# Engineering a nanobody against eIF2B subunit alpha

The target is translation initiation factor eIF2B subunit alpha from Caenorhabditis elegans.

Target sequence: MVQESIISSFRGKLENDPSKSTSLATVETLLEVLDRSRATTVAEFQNELNQVVAALEKTDYSSTSIRSAADLFTRFTSLAPAALLDQEDFSQVLDLYRQRARSFIKNVRGSRAKISKCARLFFTHHMNILTHSYSKVVLETILDAHKSGYHLHVWVTESQPDASGKLVFEELKKNGVPTTLVLDSCVGYVMERIQAVLVGAEGVMETGGIINKIGTVNVCIIAKSRHVPVYVCAETIKFVREFPLNQADIPQEFKYRTSVIERNNLELEHPDVDYTAPEFLTLIITDVGAMKPEAVGEELIKMYI

Starting nanobody, numbered sequentially: QVQLQESGGGLVQAGGSLRLSCTTSGFTFSSYAFSWFRQAPGEEREFVGAISWSGGSTDYADSVKGRFTISRDNAKNTFYLQMNSLKTEDTAVYYCAADTRYYSGEFLDEDEYDYWGQGTQVTVSS

Computed backbone of the complex, before any changes:
């Protein structure tokens, strides 16, 4: 009953605001849980959060985005010095958690607009940009640049198998952005005409590499071979403490929504994501500014102070 | 306690130059992005420019591009605004502001900045 009310609130946030990320909706939902919490111990509160996160992961929304955002929320809000835990009243600890959560959410709520503004620094007029897959932040960044008077030409891959690139193509055309839809296999064919690659990320690894829609590593390798810069647009809420070295190291939560048992042979033929090492990336454009991939680890540390 | 203190304001003739400083204490300077804002009498506070925590990215309001330059010196915990070719329209109280993000004030509401200085007056005479 409480879980159904929370799931309904979570879905409502995403349905009522098409621009809201799953990550942001997750942390806003957890703030609601924290605001209503009557927990008297850290363990009681953590159990309360864990139950809500498990319920959210059962929805059709990305369990990877939900888990990553929830982990970051918990680390930012629930870490307390031992001296504070010795306080006479746990409600004072909860009030500190509430203050930290509100500050965190304030920083997250404008993330796409902040990324879009930062990304303007890297556009030139009459620029050919290649993008792969559907990313709400990349789409908003391109539209913001277009509204700001940049005369872009956007090359959008189909992004098979889900064909989400067709959605990007249609949205850009609707807004008057010159756009060409290409086969995923045409990336090498068109890269000579491209001045920058702009992609999103499902997760930004501590090493500065990214996990993103299958095909991303191909785009980035080809871009590097042609000396075309690769800019990743990602909210810092998508930073995770993982250290993949190769495609086999991708955390299973990113590859599939379900348990390892349901992985039979599909992962060998149809993985949903791939890993792009930091050496193929130029900059990660975030809500806290543009950074080199190597700086992600340091930024992750700052997020917990 | 976190503190930001502007200095370097004053009276200058049009066409002249002035350098503002914002000195900080009470936090790790290198973890923050900084912005300059200004407010003329009877006007709303407006964004002037911003610099990222690394110093690698800057942003400026259209009205000051090419005339104003922002820089930072992490060793001195100080953030600067160099103002050249000053105009009478530049007369205002100038504020420095800090937050953990690069985000410039053009897209960021005033209440989203964590810390503000007290302001320094700049007067440009004709």
């Amino acid at each position: 009953m409480v879980q159904e009310s929370i799931i309904s609130s979570f879905r409502g946030k995403l349905e009522n605001d098409p621009s809201k990320s799953t990550s942001l909706a997750t942390v806003e939902t957890l703030l609601e849980v924290l605001d209503r919490s009557r927990a008297t111990t850290v363990a009681e509160f953590q159990n309360e959060l864990n139950q809500v996160v498990a319920a959210l992961e059962k929805t059709d929304y990305s369990s990877t985005s939900i888990r990553s955002a929830a982990d970051l929320f918990t680390r930012f809000t629930s870490l307390a010095p031992a001296a504070l835990l010795d306080q006479e009243d746990f409600s004072q600890v909860l009030d500190l958690y509430r203050q930290r959560a509100r500050s965190f959410i304030k920083n997250v709520r404008g993330s796409r607009a902040k990324i879009s503004k930062c990304a303007r620094l890297f556009f030139t007029h009459h620029m050919n940009i290649l993008t792969h897959s559907y990313s709400k932040v990349v789409l908003e960044t391109i539209l913001d640049a277009h509204k700001s008077g940049y005369h872009l030409h956007v090359w959008v891959t189909e992004s098979q198998p889900d064909a989400s690139g067709k959605l990007v193509f249609e949205e850009l055309k609707k807004n008057g952005v010159p756009t060409t839809l290409v086969l995923d296999s045409c990336v090498g064919y068109v890269m000579e005409r491209i001045q920058a690659v702009l992609v999103g990320a499902e997760g930004v690894m501590e090493t500065g590499g990214i996990i993103n829609k299958i095909g991303t590593v191909n785009v980035c390798i080809i871009a590097k071979s042609r000396h075309v810069p690769v800019y990743v647009c990602a909210e810092t809420i998508k930073f995770v403490r993982e250290f993949p070295l190769n495609q086999a190291d991708i955390p299973q939560e990113f590859k599939y929504r379900t348990s390892v048992i349901e992985r039979n042979n599909l992962e060998l033929e149809h993985p949903d994501v791939d890993y792009t090492a930091p050496e193929f990336l130029t900059l990660i454009i975030t809500d806290v500014g543009a950074m080199k991939p190597e700086a992600v680890g340091e930024e992750l540390i700052k997020m917990y102070i | 306690q976190v503190q930001l203190q502007e200095s370097g304001g004053g009276l200058v003739q049009a066409g002249g130059s002035l350098r503002l400083s914002c000195t900080t204490s009470g936090f790790t300077f290198s973890s923050y992005a900084f912005s300059w804002f200004r407010q003329a009498p009877g006007e709303e506070r407006e964004f002037v420019g911003a610099i990222s925590w690394s110093g690698g990215s800057t942003d400026y309001a259209d009205s000051v591009k090419g005339r104003f330059t922002i820089s930072r010196d992490n060793a001195k915990n100080t953030f600067y605004l160099q103002m050249n070719s000053l105009k009478t329209e530049d007369t205002a109280v100038y504020y420095c502001a800090a937050d953990t993000r690069y985000y410039s004030g053009e897209f960021l509401d005033e209440d989203e900045y964590d810390y503000w200085g007290q302001g320094t007056q700049v007067t440009v005479s004709s």

All structures and binding effects described here are computed rather than measured.

## The CDR3 loop

The first candidate has aspartate in place of Ser31 in CDR1 and, in CDR3, proline in place of Ser104 and serine in place of Glu110. The starting nanobody cannot be placed reliably on the target, so the old contacts are unknown. Given these mutations, the variant is expected to far surpass it in binding.

Asp31 forms a salt bridge with target Lys292, Pro104 rests against the target's helical residues Lys117, Cys118 and Leu121, and Ser110 makes no lasting contact. Proline may stiffen the loop while offering a compact nonpolar surface, although no single mutation can take the credit. All three carry forward into the incumbent, the best design so far.

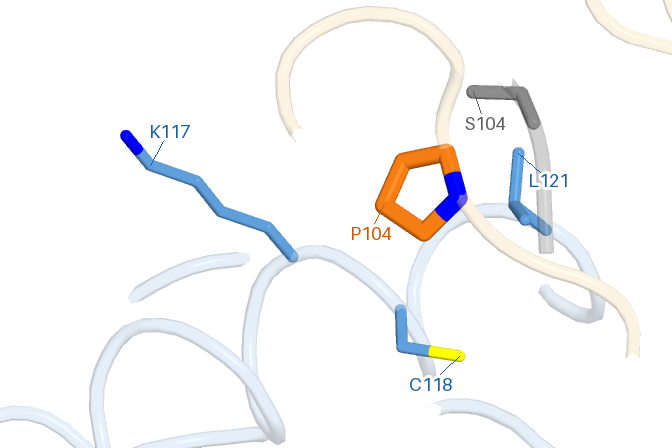
Proline in place of Ser104 near target Lys117, Cys118 and Leu121, with the old binder overlaid on the new pose (old side chain gray, new orange, target blue). Here and below, any dashes link polar atoms that lie close in one sampled model; the text follows the consensus of the predictions, so the two can differ.

The next candidate puts leucine in place of Pro104, which touches that helix, and threonine in place of Asp111, a CDR3 residue without a steady partner. Compared with the incumbent, its predicted binding is judged far worse. No dependable binding geometry remains. Leucine is also nonpolar, which suggests that proline's shape or backbone restraint matters more than hydrophobicity alone.

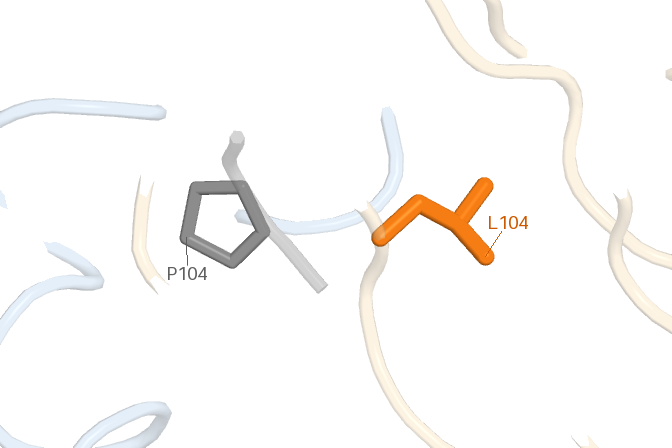
Leucine in place of Pro104, with the binders overlaid and no target residue close enough to draw.

Another candidate has tyrosine in place of Arg101, histidine in place of Tyr103 and tyrosine in place of Phe107. Arg101 lies against target Met291 and pairs with target Glu299, despite the like charge of target Lys302 nearby. Tyr103 touches the target loop at Val288 and Gly289, hydrogen bonding to the former's backbone, while Phe107 meets target Lys114 and Lys117. Versus the incumbent, this variant is predicted to be much the weaker binder. Its placement is too uncertain to assign contacts. Losing the salt bridge could be responsible, as could making two packing residues more polar.

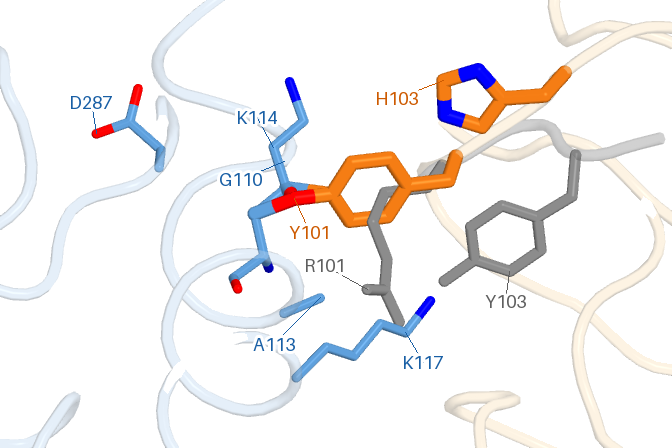
Tyrosine in place of Arg101 and histidine in place of Tyr103, overlaid near target Gly110, Ala113, Lys114, Lys117 and Asp287.

Next come glutamate in place of Arg101, the partner of target Glu299, and tryptophan in place of Tyr102. Tyr102 nestles against target Leu121 and Phe122 and shares a backbone hydrogen bond with target Ala290. Together these mutations are expected to lower affinity sharply, and no convincing complex emerges. Glutamate would plausibly repel target Glu299, and tryptophan may be too bulky for the tyrosine's site.

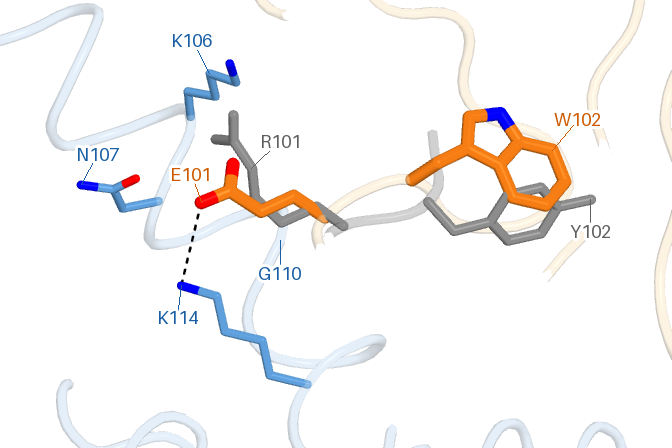
Glutamate in place of Arg101 and tryptophan in place of Tyr102, overlaid near target Lys106, Asn107, Gly110 and Lys114.

## CDR3 between the target's helix and loop

The fifth candidate puts phenylalanine in place of Tyr103, which hydrogen bonds to target Val288, and serine in place of Asp31, which pairs with target Lys292. It also has arginine in place of Phe27 in CDR1 and threonine in place of Asp111, where neither old residue has a steady contact. Given these mutations, the variant is expected to surpass the incumbent in binding, and all four are kept.

Phe103 only grazes target Leu121 and Val288, Ser31 scarcely reaches target Lys292, and Arg27 and Thr111 find no lasting partners. These contacts do not explain the gain. Thr111 is evidently tolerated here, however, which points to Leu104 as the likelier cause of the second candidate's decline.

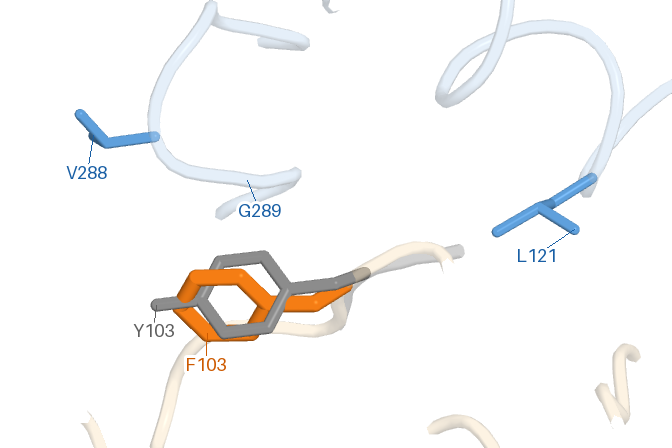
Phenylalanine in place of Tyr103, with target Leu121, Val288 and Gly289.

The following candidate has phenylalanine in place of Tyr102, tyrosine in place of Phe103 and serine in place of Pro104. All three old residues touch target Leu121, Phe103 only lightly, and Pro104 also meets target Cys118. Assessed against the incumbent, its predicted binding is judged worse.

Phe102 preserves the tyrosine's packing and backbone hydrogen bond, Tyr103 reaches target Cys118, and Arg101 gains contact with target Val288. Ser104, however, has no steady hold on the target, so the loss of proline's packing is a likely cost.

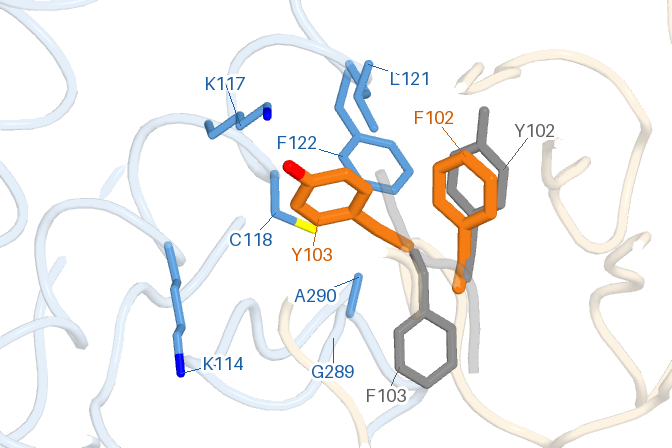
Phenylalanine in place of Tyr102 and tyrosine in place of Phe103, with target residues including Cys118, Leu121, Phe122 and Ala290.

Tyrosine in place of the lightly engaged Phe103 is now combined with threonine in place of Pro104, the residue against target Cys118 and Leu121. Versus the incumbent, this variant is predicted to be a far weaker binder. It adopts no reliable position on the target. Threonine is close to proline in size, but its branched, polar side chain probably cannot reproduce the ring's fit or restraint.

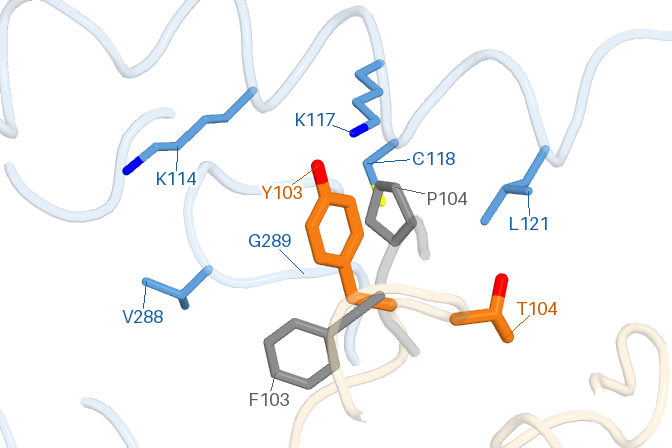
Tyrosine in place of Phe103 and threonine in place of Pro104, with target residues including Cys118, Leu121, Val288 and Gly289.

At the same two contact sites, the next candidate has tyrosine in place of Phe103 and leucine in place of Pro104. This pair is expected to lower affinity greatly, and again the contacts cannot be trusted. Every replacement of Pro104 accompanies a predicted loss. None is made alone, but the pattern suggests a need for proline itself.

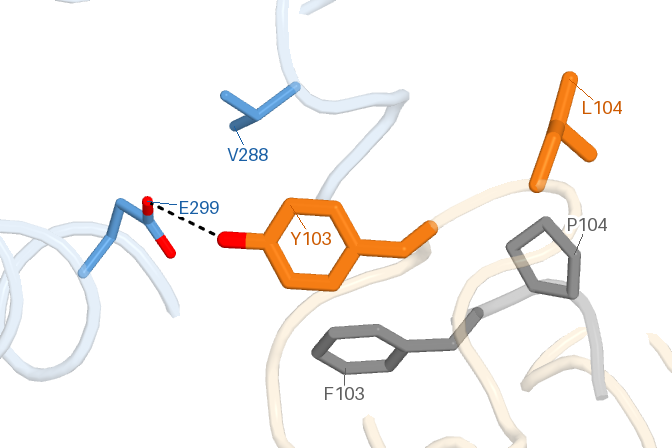
Tyrosine in place of Phe103 and leucine in place of Pro104, overlaid near target Val288 and Glu299.

## Position 107 and CDR1

The ninth candidate carries methionine in place of Phe34, a CDR1 residue with no regular target contact, and tryptophan in place of Phe107, which leans on target Lys114 and Lys117. Given these mutations, the variant is expected to roughly equal the incumbent in binding, and it is not adopted.

Met34 remains unengaged, while the larger ring of Trp107 spans target Lys114, Cys118 and the loop from Asp287 to Gly289. Phe103 gains target Gly289, and Pro104 gains target Lys117. These additions may be offset because Arg101 leaves target Met291 and binder Asp114 approaches the like charge of target Glu298.

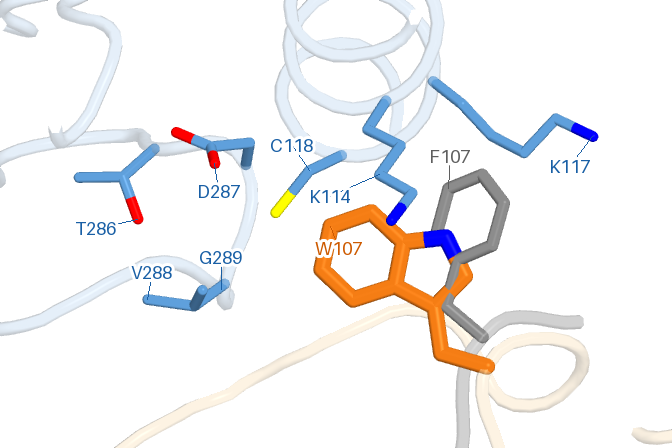
Tryptophan in place of Phe107, with target Lys114, Lys117, Cys118 and Thr286 through Gly289.

Tryptophan in place of Phe107, beside the same two target lysines, is next paired with aspartate in place of Ser31, which brushes target Lys292. Compared with the incumbent, predicted binding is judged slightly better, and both mutations carry forward.

Trp107 covers target Lys114, Asp287, Val288 and Gly289, whereas Asp31 only skims target Lys292 without restoring the salt bridge. The broad indole ring may help by linking helix and loop, but its contribution is not isolated, and it brings no net gain alongside Met34.

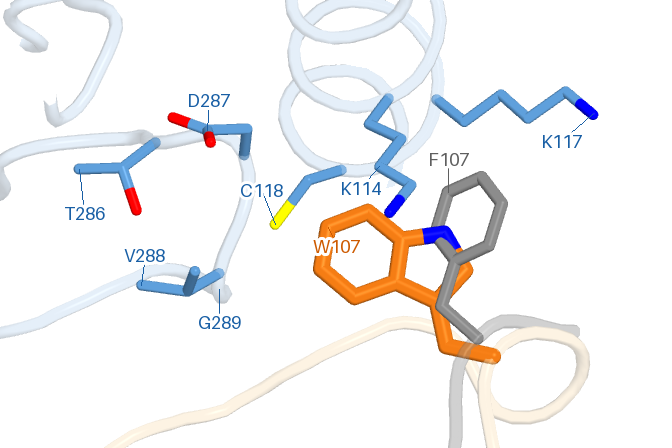
Tryptophan in place of Phe107, with target residues including Lys114, Asp287, Val288 and Gly289.

## The start of CDR3 and neighbouring CDR2

The next candidate has arginine in place of Thr100, which lightly touches target Ala290, Met291, Ala295 and Glu298. Versus the incumbent, it is predicted to bind about equally well, so threonine stays.

Arg100 lies against target Ala295 and forms a salt bridge with target Glu298, both in a helix. Meanwhile, binder Asp99 and Asp114 come close to target Glu299, and repulsion among these acids may cancel the benefit.

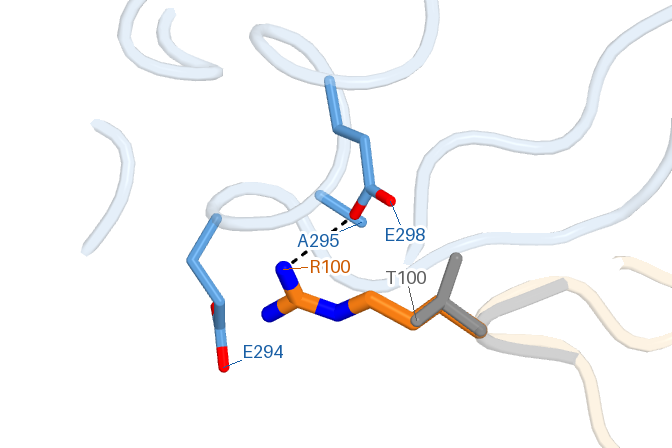
Arginine in place of Thr100, with target Glu294, Ala295 and Glu298.

Another candidate puts tyrosine in place of Ser54, a CDR2 residue without a stable contact, and tyrosine in place of Phe103, which now rests on target Gly289. These mutations are expected to lower affinity severely, leaving no well-defined complex. Because Tyr103 is compatible with binding in other modelled variants, the added bulk at position 54 is the likelier problem. It might disturb adjacent Trp53, which sits against the target.

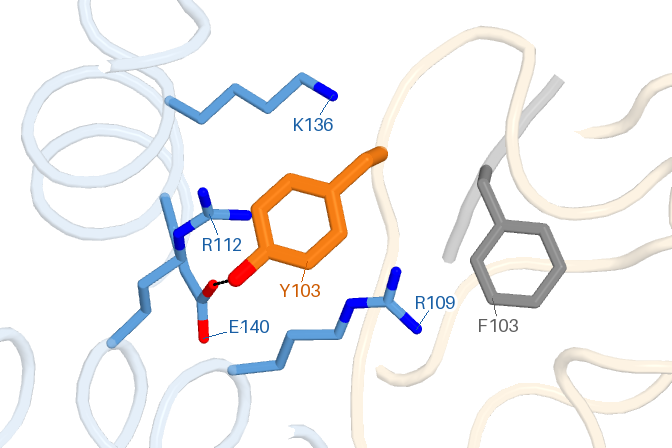
Tyrosine in place of Phe103, overlaid near target Arg109, Arg112, Lys136 and Glu140.

A single mutation follows, tryptophan in place of Arg101. The arginine contacts target Val288 and Met291, hydrogen bonds to the former's backbone and pairs with target Glu299. Given this mutation, the variant is expected to fall far short of the incumbent in binding. It has no credible bound arrangement. Tryptophan offers packing surface but probably cannot replace arginine's charge and flexible reach, a reading that also fits the tyrosine and glutamate variants.

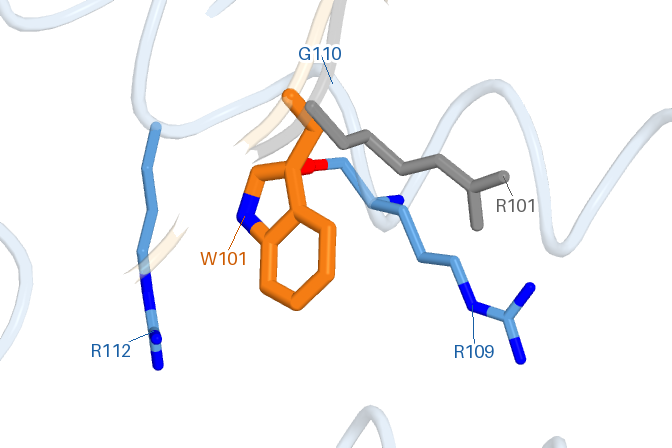
Tryptophan in place of Arg101, overlaid near target Arg109, Gly110 and Arg112.

The next candidate combines arginine in place of Thr100, phenylalanine in place of Tyr102 and tyrosine in place of Phe103. On the target, Thr100 grazes the region around Ala295, Tyr102 meets Leu121 and Phe122, and Phe103 touches Gly289. Assessed against the incumbent, predicted binding is judged about equivalent, and the incumbent stands.

Both aromatic positions keep their contacts, suggesting that neither hydroxyl is decisive here. Arg100 touches target Ala295, and both Arg100 and Arg27 form salt bridges with target Glu298. Binder Asp99 again nears target Glu299, possibly offsetting those attractions.

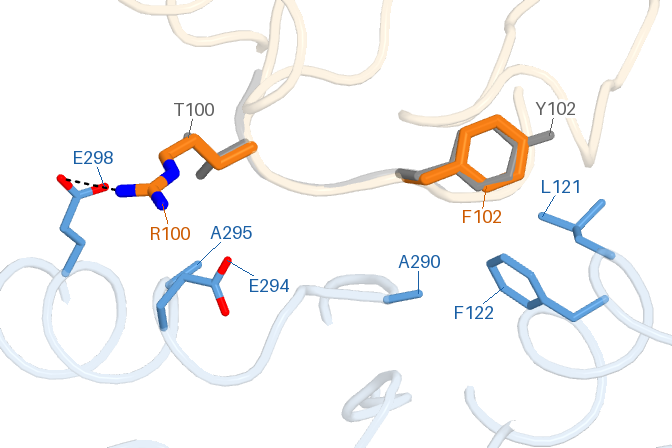
Phenylalanine in place of Tyr102 and arginine in place of Thr100, with target Leu121, Phe122, Ala290, Glu294, Ala295 and Glu298.

## The whole interface

The best design overall is the tenth candidate, which differs from the start by Arg27, Asp31, Phe103, Pro104, Trp107, Ser110 and Thr111. It is predicted to bind far better than the starting nanobody, with moderate confidence in the modelled interface.

Final sequence: QVQLQESGGGLVQAGGSLRLSCTTSGRTFSDYAFSWFRQAPGEEREFVGAISWSGGSTDYADSVKGRFTISRDNAKNTFYLQMNSLKTEDTAVYYCAADTRYFPGEWLDSTEYDYWGQGTQVTVSS

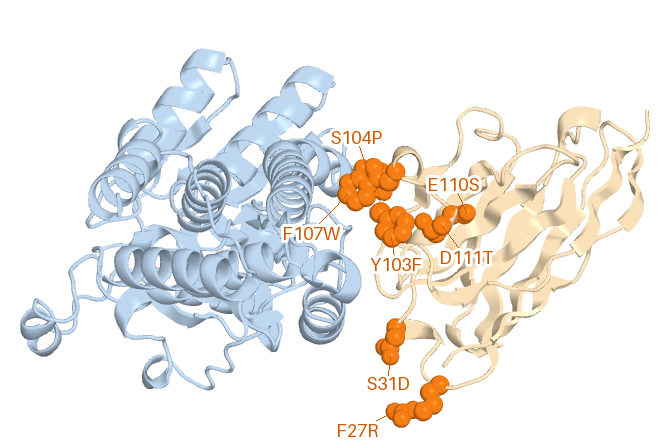
The final complex, with the target pale blue, the binder pale orange and side chains that differ from the start as orange spheres.

The predictions favor a CDR3 that joins the target's helical patch around Leu121 to its loop around Val288. They prefer arginine at binder position 101 to reach target Glu299, tyrosine or phenylalanine at 102 against target Leu121 and Phe122, and proline at 104 against target Cys118 and Leu121. Phenylalanine suits 103, where tyrosine is sometimes tolerated. Position 107 takes a large aromatic ring, with perhaps a slight preference for tryptophan.

Several untested binder residues support this core. Trp53 lies against target Phe122, Leu283 and Ala290 through Lys292, while Ser57 and Asp59 engage the target's Leu121 patch. The backbone of Ser30 hydrogen bonds to target Lys292, and Asp114 pairs with target Lys302.

The predictions argue against replacing Arg101 or Pro104 and, less certainly, against bulk at position 54. Extra salt bridges to target Glu298 bring no expected gain in these candidates, where binder acids also draw near target Glu299.